Engineer: The target is an HTH araC/xylS-type domain-containing protein from Hyphomicrobiales: MLSLEEIASGAGISVNSLQRLFHAAHGTTVFHYIRTQRLEQARLALESGDVSIAQAAYVAGYTSAANFSTAFKRRFGFTPKQSRQG

The starting antibody Fv, numbered sequentially along each chain, is: VH: EVQLVQSGAEVKKPGASVKVSCKASGYTFTDSTIHWVRQAPGQGLEWMGRINAGKGVTNYAQKFQGRVTMTRDTSISTAYMELSRLRSDDTAVYYCARQLMEYWGQGTLVTVSS VL: QSVLTQPPSVSEAPRQRVTISCSGSSSIIERNDIHWYQQLPGKAPKLLIYYNNIRAAGVSDRFSGSKSGTSASLAISGLQSEDEADYYCAAVNLRIRTSVFGGGTKLTVL

Co-folded model of the target and the binder:
């Protein structure tokens, strides 16, 4: 999974230009798209039993477990704790 | 705090089976995965498989498919790895490890010799 | 090809920087997450880096991980004698829930 800066640098354009092109093509920002993909990765890691909730937050690119839990629940309809227990 | 304590060393003949235990303490056993990894003398780490302690679901490395069975007993927080049809190149230290493999057991030496 | 290739050994002087590579097919490196482990002589392995670039709790910021294309790398800066160890990469496939270790790299600090 490539970072926003790596993608932009590889294409020889600014991050702002990449976001405009991506939004025109996909209807969302590159940053939002990457966050959504990382949340799915964190969900898979939690469900497998491989990570703690704090580690899952880092996998998803969050420094705050509270922000991660809010975003996770918004995305999936259940909390990280519920996903781990399921 | 987190501890994984494994059963003692074993000496086996070719063709036999061995079952190594791994007793967990210091955390909720059913919330996590136990991995089994072996290391032959002077060699690298070799991942054998994993078991989700809560669900009992297992996943094995292709090399060990058909020879390895991983189980657990949630009432005593213990995971097991059984390797059958042993041969001399199965001689190794066998480790259990939790989740990201950030906590490891002390290892169990299994020696297979005629 | 599911085999991860690491150099058997690397060496570097104290206070310098070393990079340990972990390469494989593009399908292995691209589709999997890479973790890194340190094994001191006579000890069980210790997790350094998980999911390509996240440092484990208590691991010095002298250690960093990256992944690009068909290769992943562990970098160690400010080399110290206690860094002498074997280092392993592992590829983790979350979809089929399997892992594989690289062959390991012995680091010598001269």

Analyst: Every structure and binding effect here comes from computation, not measurement.

Engineer: Assess whether light I96G damages binding to the target.

Analyst: It doesn't; predicted binding is about the same. Neither isoleucine nor glycine at this CDR-L3 position keeps steady contact with the target, so there seems little to lose. The starting design remains the running best.

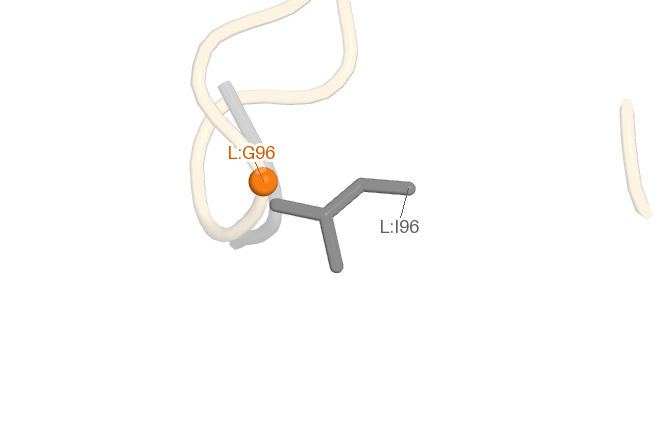
Light I96G, with no target residue near enough to draw; close-ups show old side chains in gray, new ones in orange and target residues in blue. In every panel, a dashed line is a polar contact in that particular model; a bond that most other predictions lack is treated as absent in the text.

Engineer: Before I put heavy T33V + heavy Q99Y + light L94V on the order sheet, does it hurt binding?

Analyst: Yes, predicted binding suffers badly. Heavy T33 in CDR-H1 hydrogen-bonds to the backbone of target S48 and G49, using a hydroxyl that valine lacks. Heavy Q99 rests against target D50 and V51, and light L94 against target L44 and A45. The variant can't be placed reliably, and no single change can be blamed.

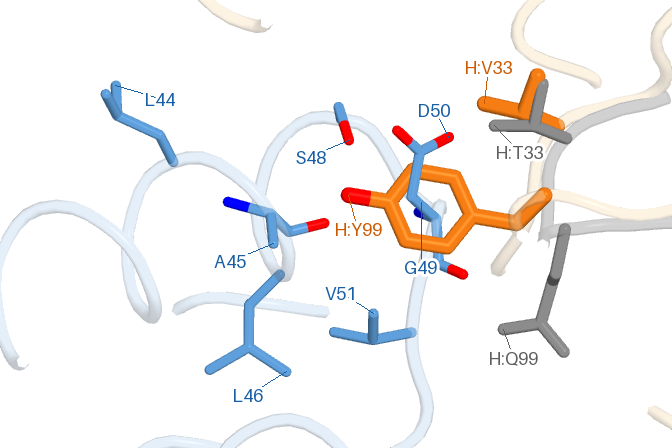
Heavy Q99Y and heavy T33V, overlaid on the earlier pose, near target S48, G49, D50 and V51.

Engineer: Does heavy K55L give better affinity than the running best has?

Analyst: No, poorer predicted affinity. This CDR-H2 lysine only grazes target E47 and G86, and the leucine variant's position is uncertain. A positive charge may suit that acidic neighborhood, though such faint contacts don't establish it.

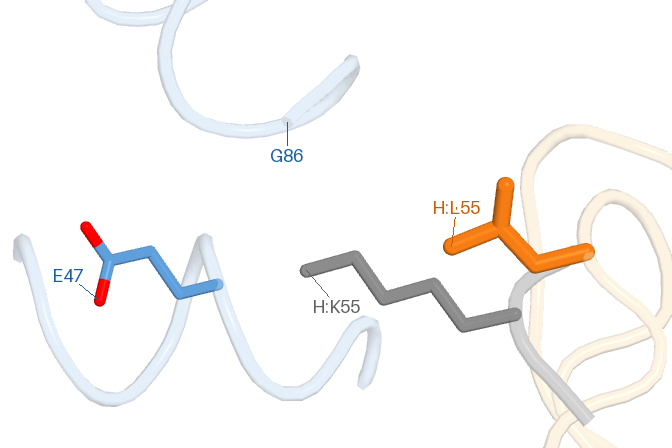
Heavy K55L beside target E47 and G86.

Engineer: Assess whether heavy R50Q damages binding.

Analyst: It does; predicted binding falls sharply. Heavy R50 in CDR-H2 lies against target S48 and hydrogen-bonds to its backbone. With glutamine, no dependable binding arrangement emerges. Since this is a lone change, I infer that arginine's reach, charge or both matter here.

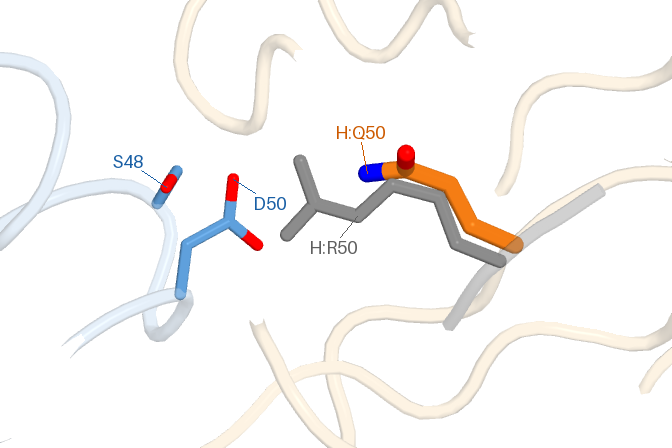
Heavy R50Q, overlaid on the earlier pose, with target S48 and D50.

Engineer: Before I order heavy R50L + heavy K55P + light I54F, does it hurt binding?

Analyst: Yes, heavily in the prediction, which leaves the fit unresolved. Leucine can't supply heavy R50's hydrogen bond, proline constrains CDR-H2, and phenylalanine adds bulk where light I54 meets target Y58 and V59. Losing the arginine could be enough, so this says little about the other changes.

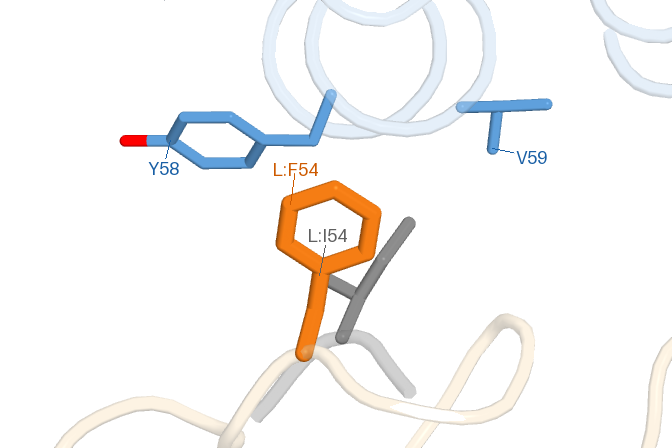
Light I54F, overlaid on the earlier pose, with target Y58 and V59.

Engineer: Does heavy K55I + light D33E + light Y50D improve affinity over the running best?

Analyst: No, predicted affinity is much poorer. Light D33 in CDR-L1 hydrogen-bonds to target Q41, and glutamate extends that side chain. Aspartate removes the ring that light Y50, a framework residue, sets against target Q55. Heavy K55 again loses its charge. Without a trustworthy complex, I can't separate these effects.

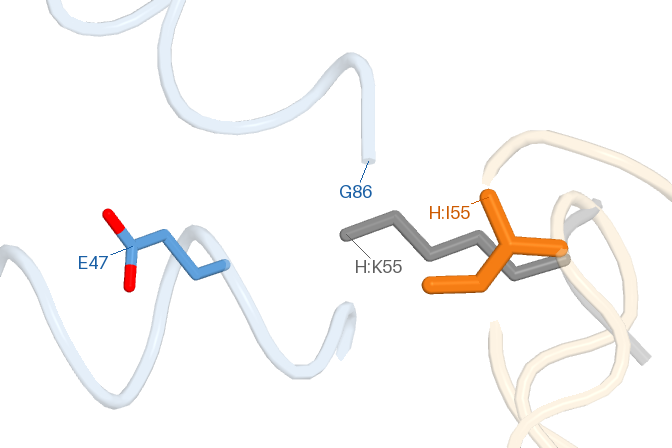
Heavy K55I near target E47 and G86.

Engineer: Assess whether heavy L100D + light D33T damages binding.

Analyst: It does; the predicted loss is large, with no clear placement. Heavy L100 in CDR-H3 forms a backbone-to-backbone hydrogen bond with target D50 and nestles against target V51 and Q55. Aspartate would put negative charge beside an acid and a hydrophobic side chain. That is a plausible cause, but light D33T may also disturb the bond to target Q41.

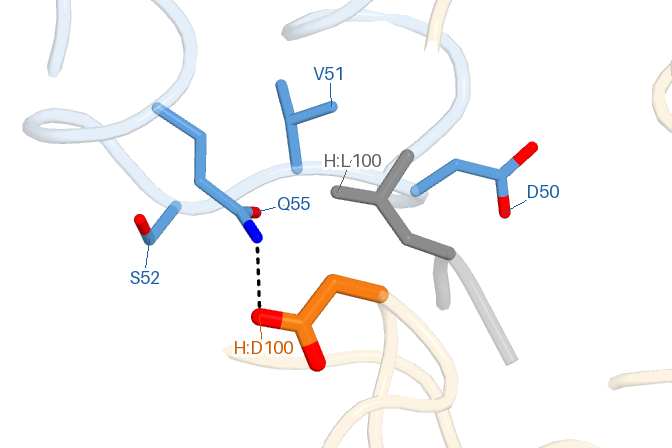
Heavy L100D with target D50, V51, S52 and Q55.

Engineer: Before heavy S32N + light Y50F + light Y51W goes on the order sheet, does it hurt binding?

Analyst: Yes, predicted binding suffers greatly. Heavy S32 just brushes target G49, light Y50 meets target Q55, and light Y51 in CDR-L2 covers target Q41 and V59. Both tyrosines lose their hydroxyls, and tryptophan needs more room. The variant's geometry is too uncertain to show which matters.

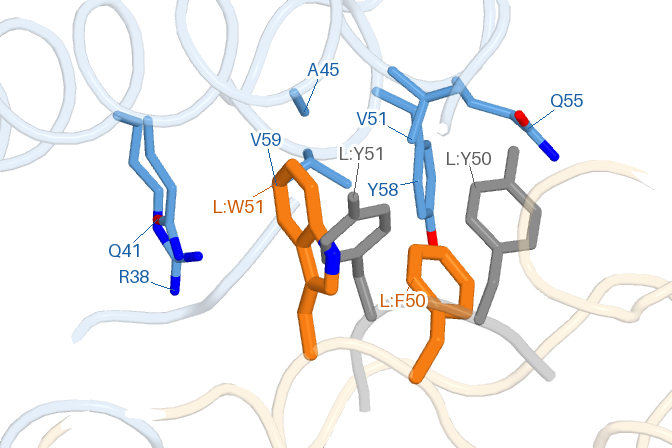
Light Y51W and light Y50F near target Q41, A45, Q55, Y58 and V59.

Engineer: Does heavy R50N + light L94S give better affinity than the running best has?

Analyst: No, far poorer predicted affinity, and no convincing fit. Asparagine is probably too short for heavy R50's bond to target S48, while serine offers little surface to target L44 and A45. Every replacement of that arginine so far accompanies a large loss.

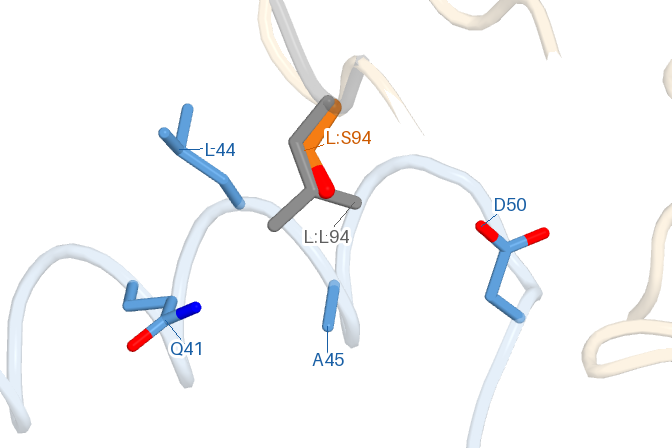
Light L94S, overlaid on the earlier pose, with target Q41, L44, A45 and D50.

Engineer: Assess whether heavy D31L + heavy L100V + light L94V damages binding.

Analyst: It does; predicted binding drops steeply. Heavy D31 sits at the edge of target G49 and R84, and leucine gives up a charge complementary to that arginine. The valines shorten side chains that reach target V51 and L44. These are only candidate causes, because the modelled complex is unreliable.

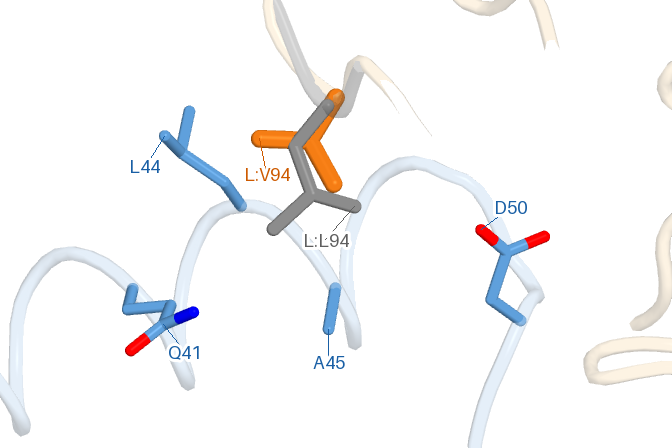
Light L94V, overlaid on the earlier pose, with target Q41, L44, A45 and D50.

Engineer: Before I order heavy A53I + light E30G, does it hurt binding?

Analyst: No, it is predicted to help, and becomes the running best. Heavy position 53 has no lasting target contact before or after, and light G30 newly skims target M1. Elsewhere, heavy H35 gains a hydrogen bond to target D50 and heavy Q99 gains one to the target G49 backbone, while heavy T33 loses its backbone-to-backbone bond with that glycine. The benefit may be an indirect reseating of the loops, and neither change can take sole credit.

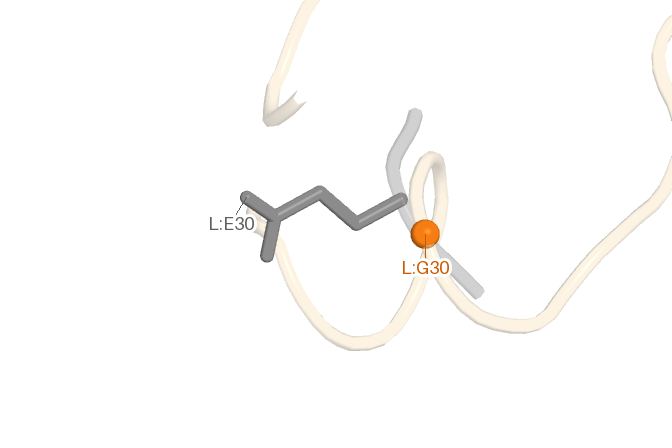
Light E30G, with no target residue close enough to be drawn.

Engineer: Does light Y50E + light I54S improve affinity over the running best?

Analyst: No, predicted affinity is much poorer, and the binding orientation is unclear. Light Y50 leans on target Q55, and light I54 on target Y58 and V59. Trading a ring and a hydrophobic branch for an acid and a small polar group probably weakens the packing along this helix.

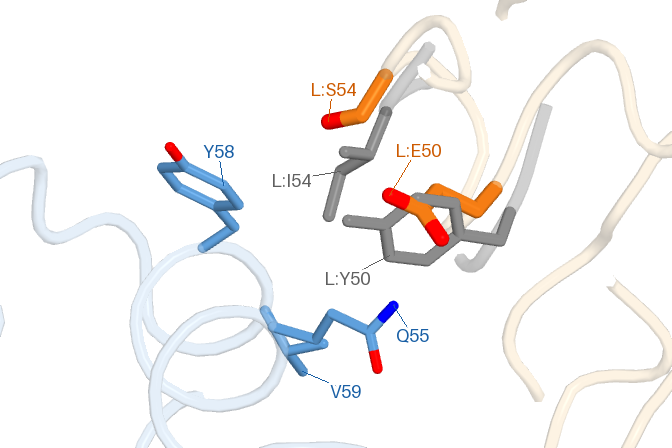
Light I54S and light Y50E, overlaid on the earlier pose, with target Q55, Y58 and V59.

Engineer: Assess whether heavy Q99G damages binding.

Analyst: It doesn't; predicted binding improves, making this the running best. The glutamine hydrogen-bonds to the target G49 backbone and presses against target D50, whereas glycine hardly reaches that aspartate. However, heavy E102 gains a hydrogen bond to target Q55. Extra room or flexibility may let CDR-H3 settle better, outweighing the lost contacts.

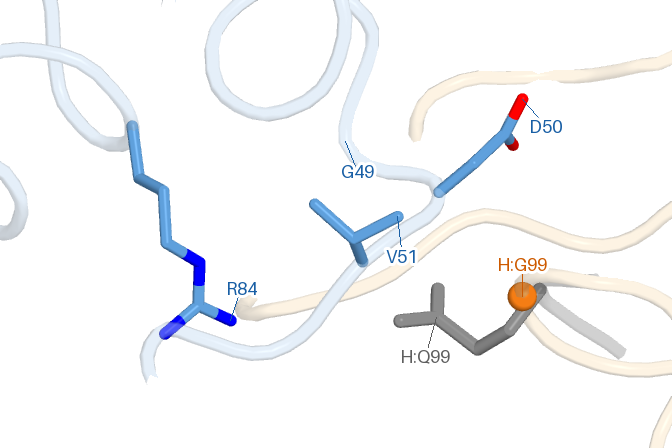
Heavy Q99G with target G49, D50, V51 and R84.

Engineer: Before I order light D33F + light Y51I + light I54V, does it hurt binding?

Analyst: Yes, predicted binding suffers severely. Light F33 lies across target Q41, L44 and A45 but gives up the hydrogen bond to that glutamine. Light I51 still meets target V59, while light V54 keeps target Y58 and loses V59. Light R97 gains a bond to the target E47 backbone, yet heavy N52 loses its bond to the target S48 backbone and heavy T33 its packing against target D50. The new hydrophobic contact apparently can't offset the losses across both chains.

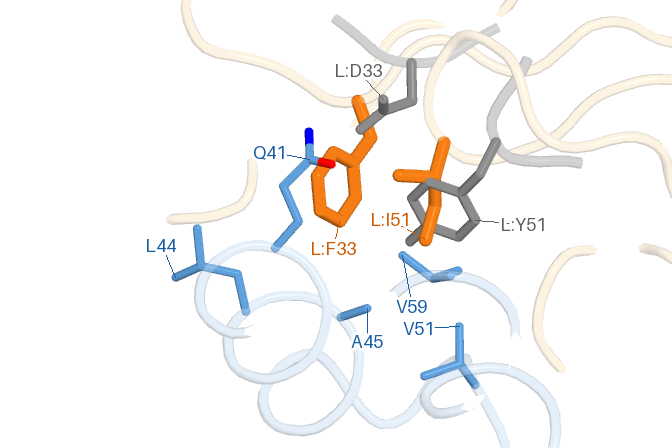
Light Y51I and light D33F with target Q41, L44, A45, V51 and V59.

Engineer: Does heavy T33K + heavy N52L + light Y51F give better affinity than the running best has?

Analyst: No, far poorer predicted affinity. In the running best, heavy T33 has regained its backbone bond with target G49 and also hydrogen-bonds to target D50. Lysine keeps the first and turns the second into a salt bridge, but heavy R50 loses its own salt bridge to that aspartate, and heavy H35 its hydrogen bond. Heavy R50 and heavy position 52 also stop bonding to the target S48 backbone.

There are gains: light F51 adds contact with target Q41 and A45, heavy D31 pairs with target R84, and heavy S32 bonds to the target G49 backbone. I suspect the disrupted polar network outweighs them, though no change is isolated.

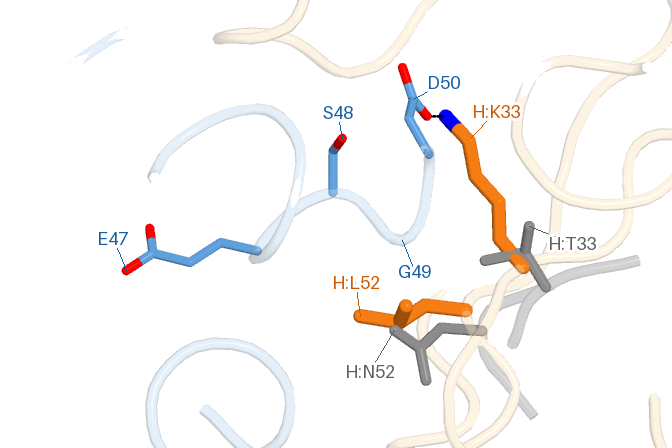
Heavy T33K and heavy N52L with target E47, S48, G49 and D50.

Engineer: Assess whether heavy T33A + heavy G99R damages binding.

Analyst: It does; predicted binding declines. Heavy A33 retains the backbone bond with target G49 but loses its hold on target D50. Heavy R99 fills space against target D50 and S52, bringing positive charge near target R84. Heavy N52 gains a bond to the target E47 backbone, while bonds from heavy D31 to target R84 and heavy E102 to target Q55 disappear. Repulsion and the missing hydroxyl may both contribute.

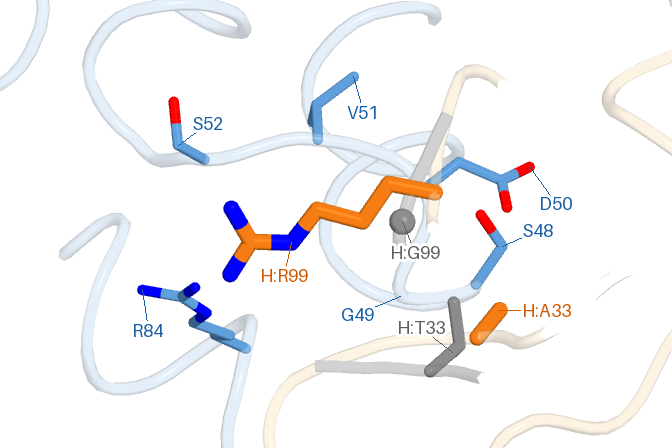
Heavy T33A and heavy G99R with target G49, D50, S52 and R84.

Engineer: Before I put light D33Q + light L94K + light I96G on the order sheet, does it hurt binding?

Analyst: No, it is predicted to help, and becomes the running best. Light Q33 trades the hydrogen bond with target Q41 for a faint touch. Light K94 keeps contact with target L44 but not A45, and light G96 now skirts target S48 and D50. Heavy T33 stops packing against target D50, and light R97 against target S48. These contacts don't explain the gain, and light I96G alone was neutral in the starting design.

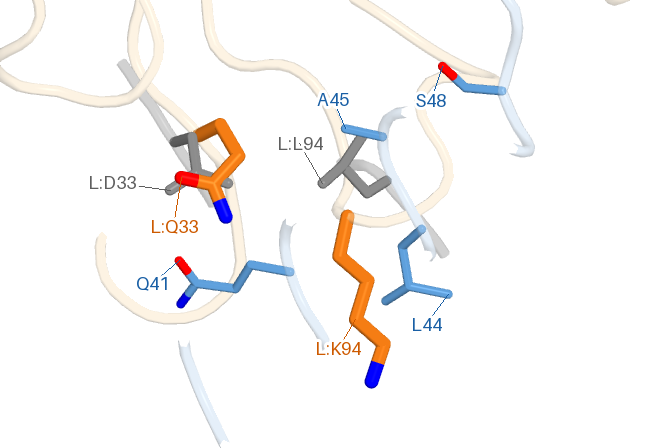
Light L94K and light D33Q with target Q41, L44, A45 and S48.

Engineer: Which design is best overall?

Analyst: That one, carrying heavy A53I + heavy Q99G + light E30G + light D33Q + light L94K + light I96G. Its predicted binding is far better than the start's, with moderate confidence in the interface. Its sequence is: VH: EVQLVQSGAEVKKPGASVKVSCKASGYTFTDSTIHWVRQAPGQGLEWMGRINIGKGVTNYAQKFQGRVTMTRDTSISTAYMELSRLRSDDTAVYYCARGLMEYWGQGTLVTVSS VL: QSVLTQPPSVSEAPRQRVTISCSGSSSIIGRNQIHWYQQLPGKAPKLLIYYNNIRAAGVSDRFSGSKSGTSASLAISGLQSEDEADYYCAAVNKRGRTSVFGGGTKLTVL

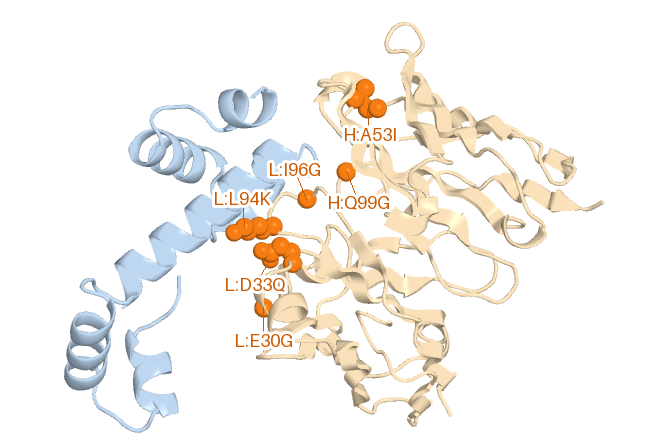
The final complex, with the target in pale blue, the binder in pale orange and changed side chains as orange spheres.

Engineer: What does this target want from a binder?

Analyst: The predictions favor a polar grip on target E47 through D50. Heavy T33, H35 and R50 offer a hydroxyl, an imidazole and a positive charge to target D50. Heavy R50 and N52 bond to the target S48 backbone, and heavy K55 to that of target E47. Backbone bonds join heavy T33 to target G49 and heavy L100 to target D50. On the flanks, acidic heavy D31 and E102 meet target R84 and Q55.

They also favor hydrophobic or aromatic cover nearby: heavy L100 on target V51, light Y50 on target Q55, light Y51 on target A45 and V59, and light I54 on target Y58 and V59. Light position 94 reaches target L44 with leucine or lysine, suggesting length matters, and heavy position 99 does best as glycine among the residues tried.

The clearest things to avoid are replacing heavy R50 and putting leucine at heavy position 55. Less certainly, since those changes come in groups, the predictions disfavor bulk or positive charge at heavy position 99, acids at heavy position 100 or light position 50, and new contacts that cost the network around target S48 and D50.